# Editing an antibody Fv against a Toprim domain-containing protein

The target was a bacterial Toprim domain-containing protein: MEIEDRRAEQILEVIKALHEVNRLVPIIVEGKRDRRALRSLGITGEVILLHGGKTIYEFCEDILKQHERFILLLDRDERGEALQKILSSYLKGHYEEFSLFRNILKSLCQSDIKEIEDLPALLRRLTGKPVESPVCPPLE

The starting Fv, with its heavy chain (HC) and light chain (LC) each numbered sequentially: VH: EVQLVESGGGLVQPGGSLRLSCAASGFDLSYSFIHWVRKAPGKGLEWVARIFAAVNNIRYADSVKGRFTISADTSKNTAYLQMNSLRAEDTAVYYCSRASARTGFAFAYWGQGTLVTVSS VL: DIQMTQSPSSLSASVGDRVTITCRASQDIRRILAWYQEKPGKAPKLLIYSATTLESGVPSRFSGSRSGTDFTLTISSLQPEDFATYYCQQYYSTLRTFGQGTKVEIK

Computed backbone of the complex, before any changes:
Amino acid sequence: MEIEDRRAEQILEVIKALHEVNRLVPIIVEGKRDRRALRSLGITGEVILLHGGKTIYEFCEDILKQHERFILLLDRDERGEALQKILSSYLKGHYEEFSLFRNILKSLCQSDIKEIEDLPALLRRLTGKPVESPVCPPLE
Amino acid sequence: EVQLVESGGGLVQPGGSLRLSCAASGFDLSYSFIHWVRKAPGKGLEWVARIFAAVNNIRYADSVKGRFTISADTSKNTAYLQMNSLRAEDTAVYYCSRASARTGFAFAYWGQGTLVTVSS
Amino acid sequence: DIQMTQSPSSLSASVGDRVTITCRASQDIRRILAWYQEKPGKAPKLLIYSATTLESGVPSRFSGSRSGTDFTLTISSLQPEDFATYYCQQYYSTLRTFGQGTKVEIK
Repeated sequence: MEIEDRRAEQILEVIKALHEVNRLVPIIVEGKRDRRALRSLGITGEVILLHGGKTIYEFCEDILKQHERFILLLDRDERGEALQKILSSYLKGHYEEFSLFRNILKSLCQSDIKEIEDLPALLRRLTGKPVESPVCPPLE
Repeated sequence: EVQLVESGGGLVQPGGSLRLSCAASGFDLSYSFIHWVRKAPGKGLEWVARIFAAVNNIRYADSVKGRFTISADTSKNTAYLQMNSLRAEDTAVYYCSRASARTGFAFAYWGQGTLVTVSS
Repeated sequence: DIQMTQSPSSLSASVGDRVTITCRASQDIRRILAWYQEKPGKAPKLLIYSATTLESGVPSRFSGSRSGTDFTLTISSLQPEDFATYYCQQYYSTLRTFGQGTKVEIK
């Protein structure tokens, strides 16, 4: 019980940190449900959906025209890991400093969820409460 | 306004220790990448370490691994560099810097620096 | 580690001269390259980031360019306050590295 509370607190702290970086660094996710889950957790910055209708190469070339840095939060299932590997190849140098978010969330979520869209539900289970945004109001 | 103020530099013998402080104001240090960069006499700039304090994510240059420890006290909005087993080649002005998301995490903000001299 | 080879190590120039400093990366770093100015007794100052973007408050006589792994800082008309040491820096890797510096001196 105390371990589950501590894990939930750590996840929420990562979300706060993610929110602050995301003010100026876009997050790449697989789909609309992932974006919706992040929005429900208080993420307000740019979230880019992995675009159907383009090759991964074309997608990466297009986003690199507008952004220098990216936070990759692909799902941890087989498809998401494959996409992560491909994106990592095309976006080399542009995402590695922000791999901390994916790696910490992977560690804290363990095998409980595999998709970003399930984060709010996981937090409800761990806390026993409705999910509230962990994000503090912006300074200034 | 963003400000970074270093302190704790001084004269120390080889093998000795010093702790540098970087007091931040105008932003929450917890949610920024805070770096230490040094400039040795007659040499250029060298990156030393960085911390993202909110989740205690840390990286070191190979030249200081095992001897230096970067940390932060978020309640004091202050980062630290604990330097142990100091060597003559660690003599430098040490700067703290905040990498800015606006600049793609180039070093947009710098403190004034603090001098560390390692000499017999 | 990514090595940044900066040239020249020093140069002498007169006020009004066009000054060019080059920096070569040991591997592809995209455009993730910054230029800093350092004056004696003062902290480094960011001039250019993302290879070509001028930092706020930096005079327009400064410009940056990229061709592959070669990067250039240009001062179009050198002013008295521009006598300083200039560093390039890659921030492509989490292990950041600087060029060795170029000292610009008055002729």

All structures and binding effects described here were computed, and none were measured.

## CDR-H2 and CDR-L2

The call for HC F52S was that predicted binding fell sharply from the baseline, the best design so far. HC Phe52 had rested against target Ala17, and with serine no reliable pose emerged. A small polar side chain probably could not replace the ring's hydrophobic surface.

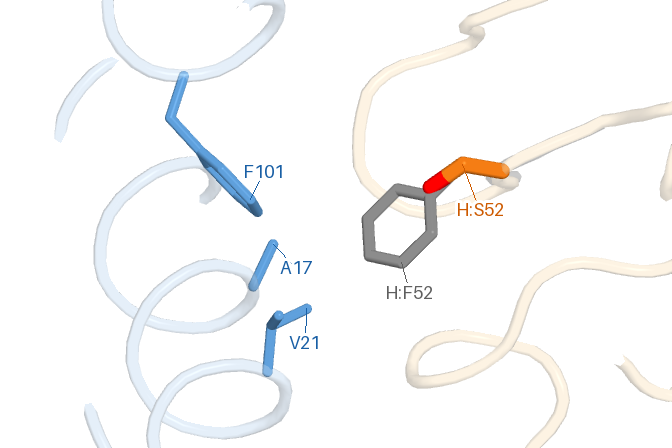
HC F52S overlaid on the earlier pose near target Ala17, Val21 and Phe101, with the old side chain gray, the new one orange and target residues blue. The close-ups each come from a single predicted structure, whose polar contacts are dashed; some don't hold up in repeat predictions, and the text doesn't count them.

LC S50T, applied to the same baseline, yielded a far looser binder in the prediction. LC Ser50 had only grazed target Glu68, yet the mutant could not be placed with confidence. Threonine adds just a methyl group, and so faint a contact did not explain the size of the loss.

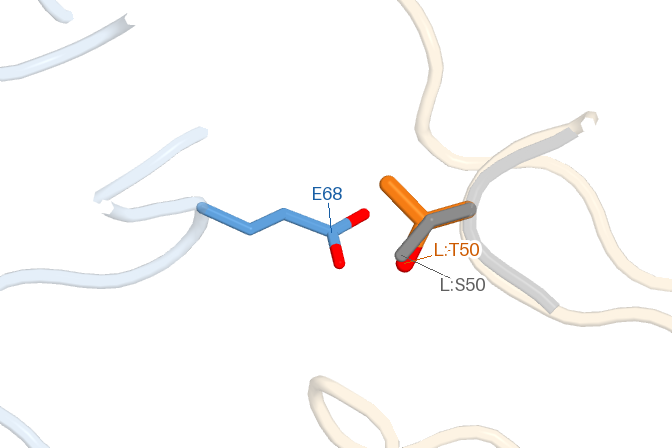
LC S50T overlaid on the earlier pose near target Glu68.

When HC V55A was applied, modelled binding weakened greatly. HC Val55 had nestled against target Val14 and Ile104, whereas the alanine mutant had no dependable pose. Valine's two methyl branches likely supplied the reach needed to cover this hydrophobic patch.

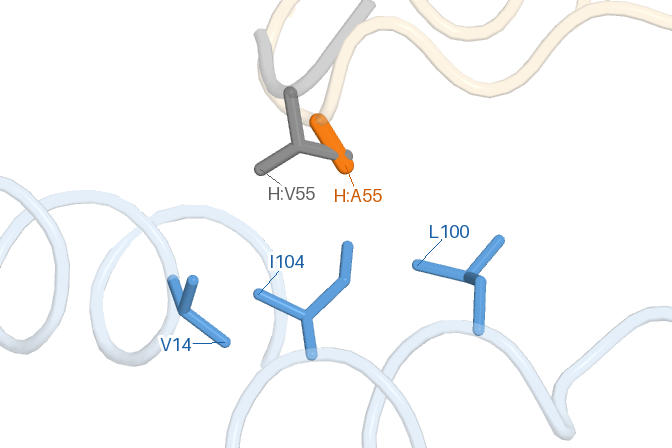
HC V55A overlaid on the earlier pose near target Val14, Leu100 and Ile104.

## CDR-H1 and CDR-H2

In silico, the HC S30R mutant's affinity improved over the baseline. HC Ser30 had made no lasting contact, while arginine just reached target Glu13. The pose shifted, bringing HC Phe52 against target Leu100 and LC Ile32 against target Gly93. Charge attraction and this added packing may both have helped. The edit was carried forward.

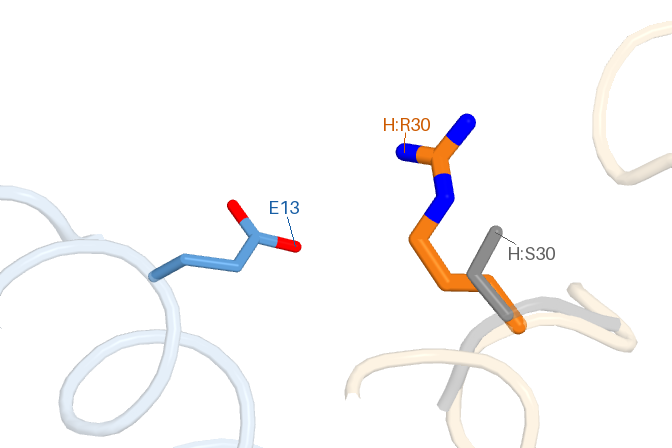
HC S30R beside target Glu13.

The thing to know about HC Y31R was that it severely weakened the predicted interaction. HC Tyr31 had lain against Ala17 and Glu20 on a target helix, and arginine left the pose uncertain. Despite the nearby glutamate, a broad ring seemed to suit this surface better than a flexible, charged chain.

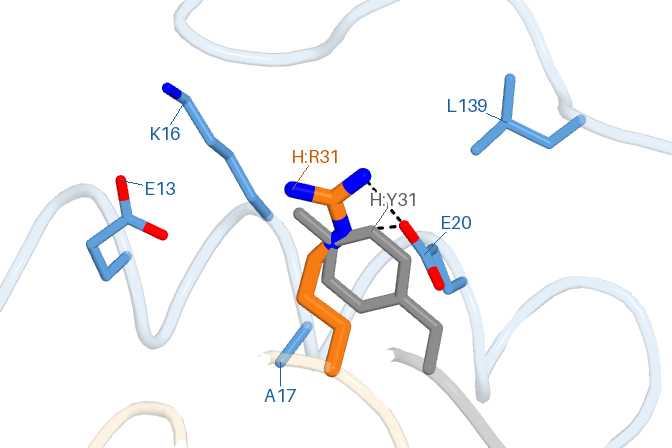
HC Y31R near target Glu13, Lys16, Ala17 and Glu20.

For HC F52L, the computed call was that binding stayed about flat, so the baseline stood. HC Phe52 by then touched target Ala17, Val21, Leu100 and Phe101, of which leucine kept only Leu100. HC Tyr31 gained target Glu13, HC Phe105 traded target Val25 for Val21, and LC Ile32 lost target Gly93. Taken with the serine mutant, this suggested that position 52 needed hydrophobic bulk, though not necessarily a ring.

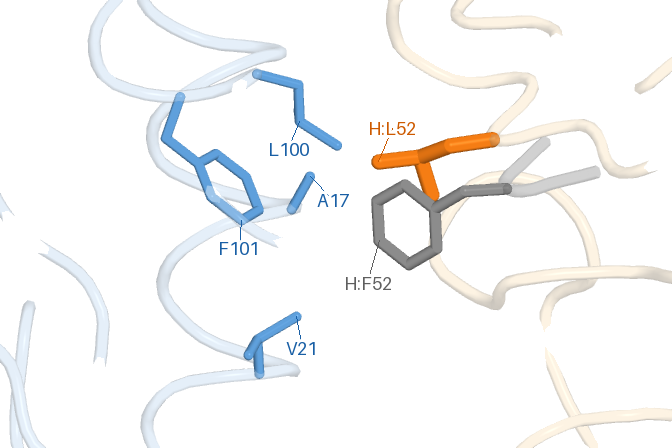
HC F52L among target Ala17, Val21, Leu100 and Phe101.

## CDR-L1 and CDR-L3

LC Y92P yielded a binder predicted to be roughly equivalent to the baseline, and was not kept. LC Tyr92 had leaned on target Lys92 and Gly93, while proline met only Gly93. LC Ile32 also lost target Gly93, and LC Thr94 lost target Glu97. The tyrosine's packing on this target loop appeared dispensable.

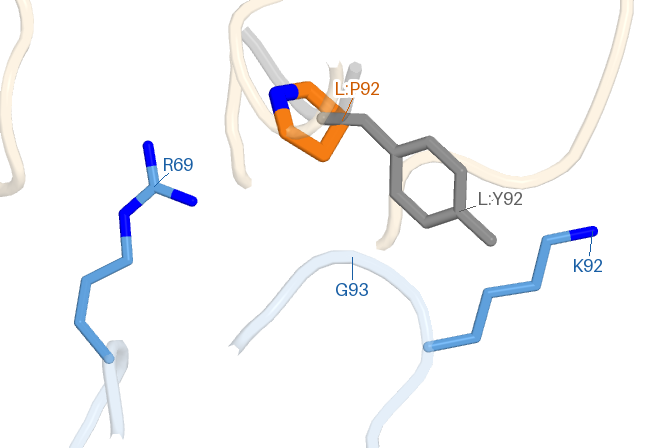
LC Y92P near target Arg69, Lys92 and Gly93.

With LC R30Y applied, the modelled hold on the target weakened. LC Arg30 had donated a hydrogen bond to the backbone of target Tyr90. The new tyrosine lay against target His94 instead, and LC Ile32 lost target Gly93 and His94. Arginine's long reach to a backbone carbonyl may have anchored this loop in a way the ring could not.

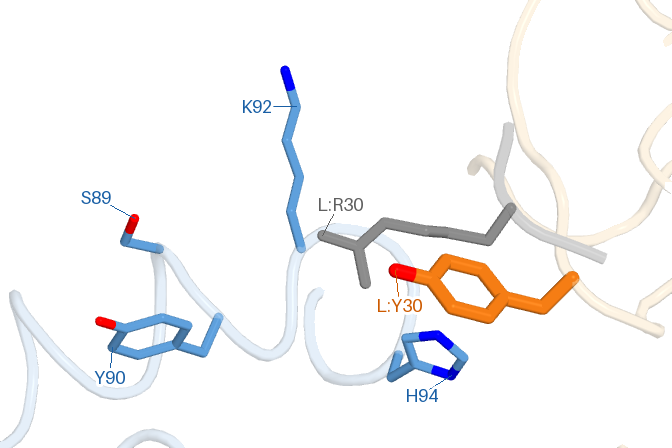
LC R30Y near target Ser89, Tyr90, Lys92 and His94.

The LC Y91F mutant's computed affinity was on par with the baseline, which remained in place. Phenylalanine lost the packing that LC Tyr91 had made against target Arg69 but preserved the backbone hydrogen bond to it. That bond did not involve the tyrosine hydroxyl, which may be why removing it mattered little.

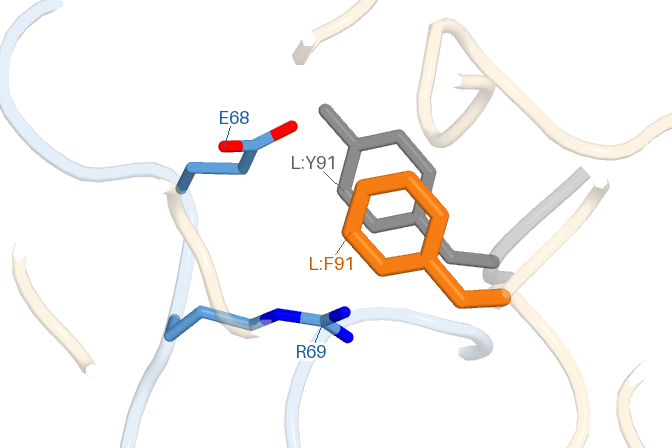
LC Y91F near target Glu68 and Arg69.

The point about LC I32D was that it left predicted binding strength about the same, and it was not adopted. LC Ile32 had sat against target Gly93 and His94, but the mutant bound in a different pose, with aspartate brushing target Cys136. The tie therefore did not show that the original site welcomed a negative charge.

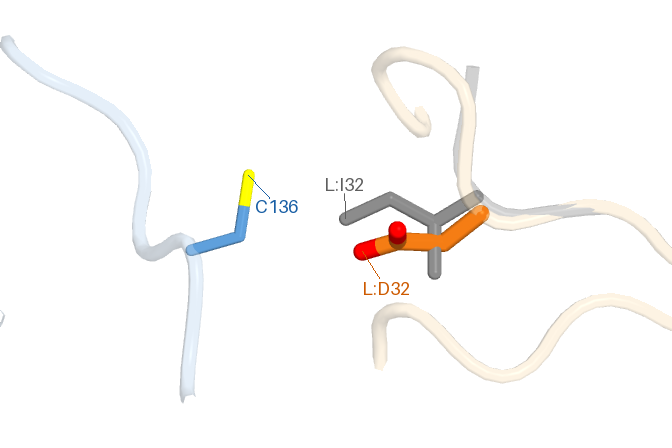
LC I32D near target Cys136, with the old binder overlaid on the new pose.

## The heavy-chain loops

The call for HC F105Y was that predicted binding went up, and this mutant became the baseline. In CDR-H3, Phe105 had contacted target Val25, Arg69 and Phe98, and tyrosine kept Val25 and Phe98. The ring thus still covered the hydrophobic pair, but no new bond accounted for the benefit of the hydroxyl.

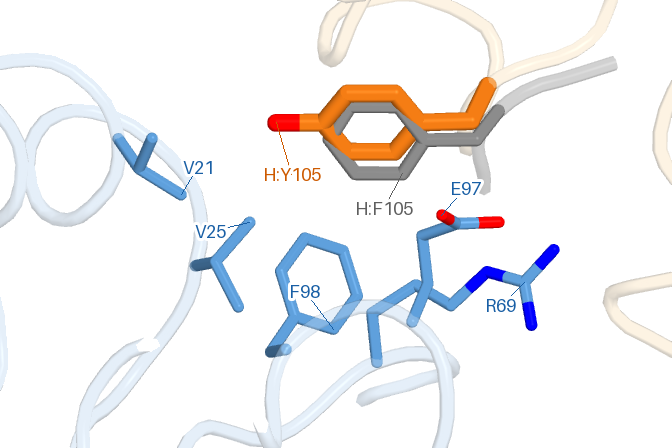
HC F105Y among target Val21, Val25, Arg69, Glu97 and Phe98.

HC R30L, applied to this new baseline, gave a looser binder in the model. The light touch of HC Arg30 on target Glu13 vanished, leucine found no stable partner, and the pose changed. Since arginine had also beaten serine, a long, positive side chain seemed useful near this acidic residue.

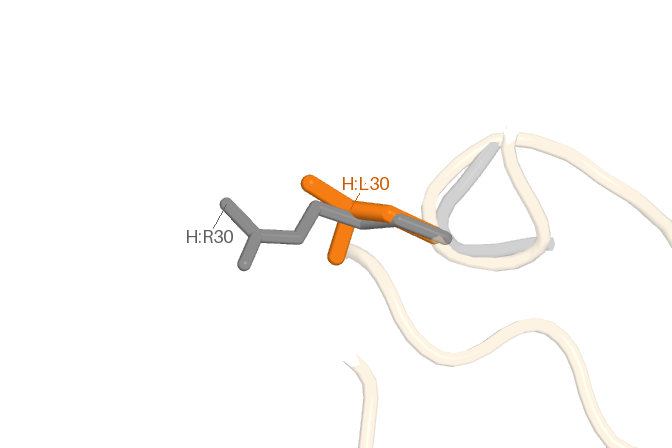
HC R30L, with the old binder overlaid on the new pose and no target residue close enough to draw.

When HC A101L was applied, predicted binding became much weaker. HC Ala101 had fitted against target Leu24. Leucine touched both Leu24 and Val21, but HC Tyr105 lost target Val25. The larger side chain probably crowded CDR-H3, showing how an added hydrophobic contact can come at a neighbor's expense.

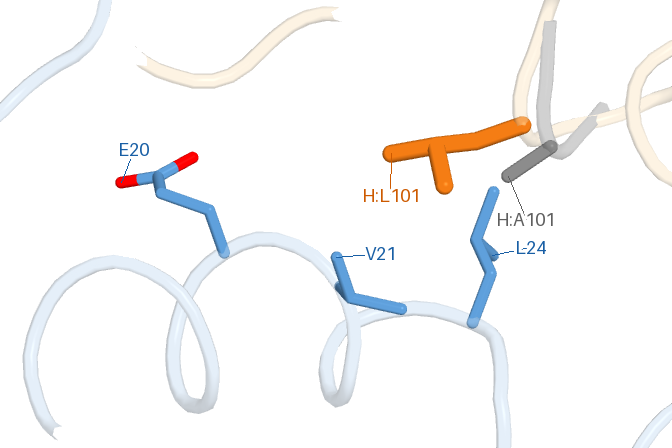
HC A101L beside target Glu20, Val21 and Leu24.

In silico, the HC I58F mutant's affinity rose above the baseline, and the edit was retained. Neither isoleucine nor phenylalanine at this CDR-H2 position touched the target consistently, so contacts did not explain the gain. An indirect effect on the loop's shape was one possibility.

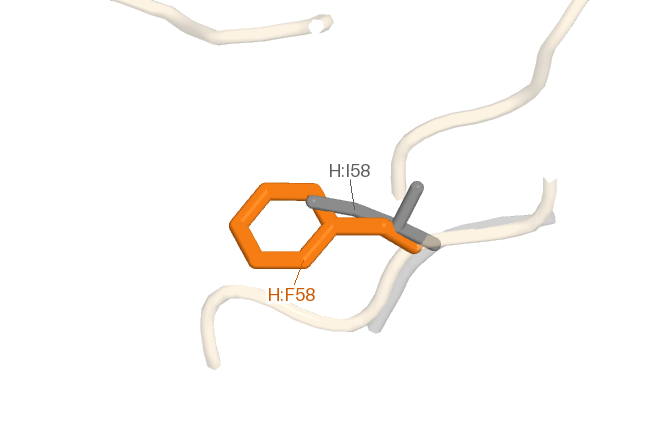
HC I58F, with no target residue close enough to draw.

## CDR-L2 and CDR-L3

The thing to know about LC S50R was that it weakened the modelled interaction. In this baseline, LC Ser50 formed a hydrogen bond with target Glu68. Arginine might have paired with that acid, but it made no persistent contact and the pose changed. Threonine had also fared poorly, suggesting little room for anything larger than serine.

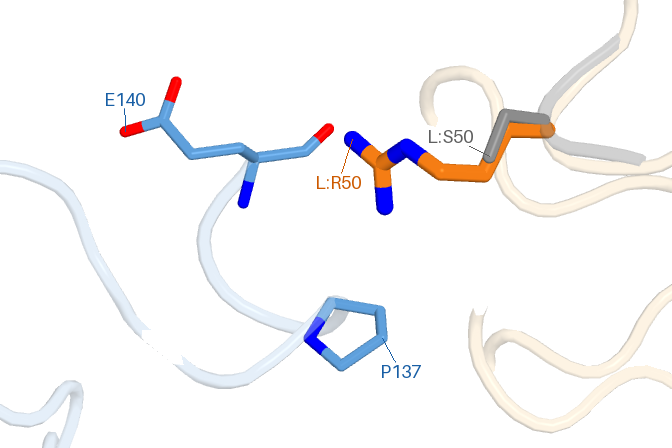
LC S50R near target Pro137 and Glu140, with the old binder overlaid on the new pose.

For LC T94N, the call was that predicted binding went down. LC Thr94 had sat snugly against target Glu96 and Glu97, which asparagine only skimmed. Threonine's compact, branched shape likely fitted this stretch of helix better than an amide did.

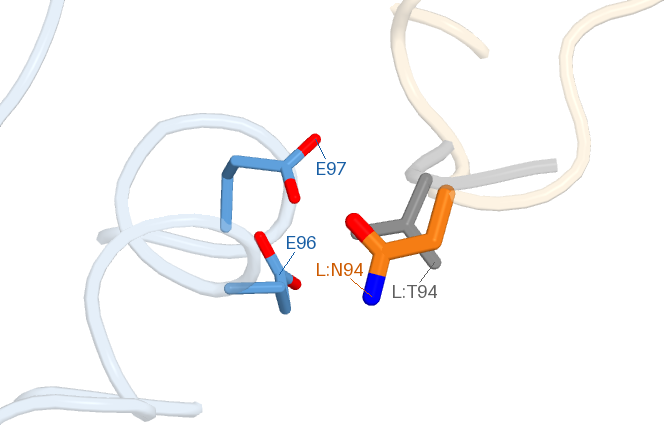
LC T94N beside target Glu96 and Glu97.

## What the target wants from a binder

The best design carried HC S30R, F105Y and I58F. It was predicted to bind far better than the starting Fv, with a confidently modelled interface.

Its sequence was: VH: EVQLVESGGGLVQPGGSLRLSCAASGFDLRYSFIHWVRKAPGKGLEWVARIFAAVNNFRYADSVKGRFTISADTSKNTAYLQMNSLRAEDTAVYYCSRASARTGYAFAYWGQGTLVTVSS VL: DIQMTQSPSSLSASVGDRVTITCRASQDIRRILAWYQEKPGKAPKLLIYSATTLESGVPSRFSGSRSGTDFTLTISSLQPEDFATYYCQQYYSTLRTFGQGTKVEIK

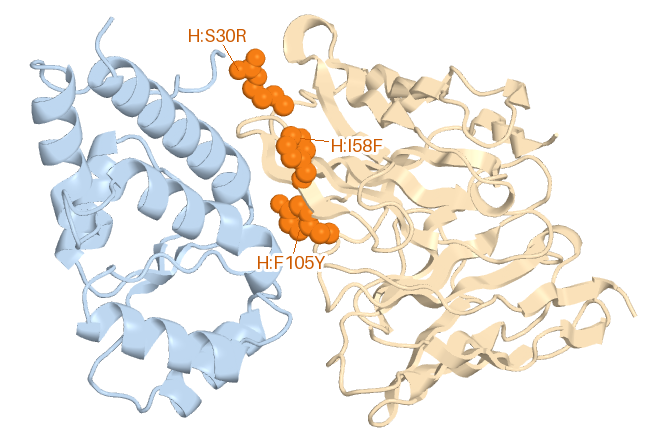
The final complex, with the target pale blue, the binder pale orange and side chains that differ from the start as orange spheres.

The predictions favored hydrophobic cover of the target's helical face. That meant phenylalanine or leucine at HC 52 near target Leu100, valine at HC 55 against target Val14 and Ile104, and tyrosine at HC 31 along target Lys16, Ala17 and Glu20. In CDR-H3, they favored a small alanine at 101 against target Leu24 and tyrosine at 105 over target Val25 and Phe98. Arginine at HC 30 and phenylalanine at HC 58 were preferred despite little or no direct contact.

On the light chain, the predictions favored Arg30 for hydrogen bonds to the target's Tyr90 to His94 stretch, Ser50 for target Glu68, and Thr94 against target Glu96 and Glu97. HC Arg50 and LC Arg96 formed salt bridges with target Glu97, though neither was varied. LC 91 and 92 tolerated the substitutions tried.

The predictions argued against small side chains at HC 52 and 55, extra bulk at HC 101 and LC 50, and swapping a well-fitted residue for arginine merely because a target glutamate lay nearby.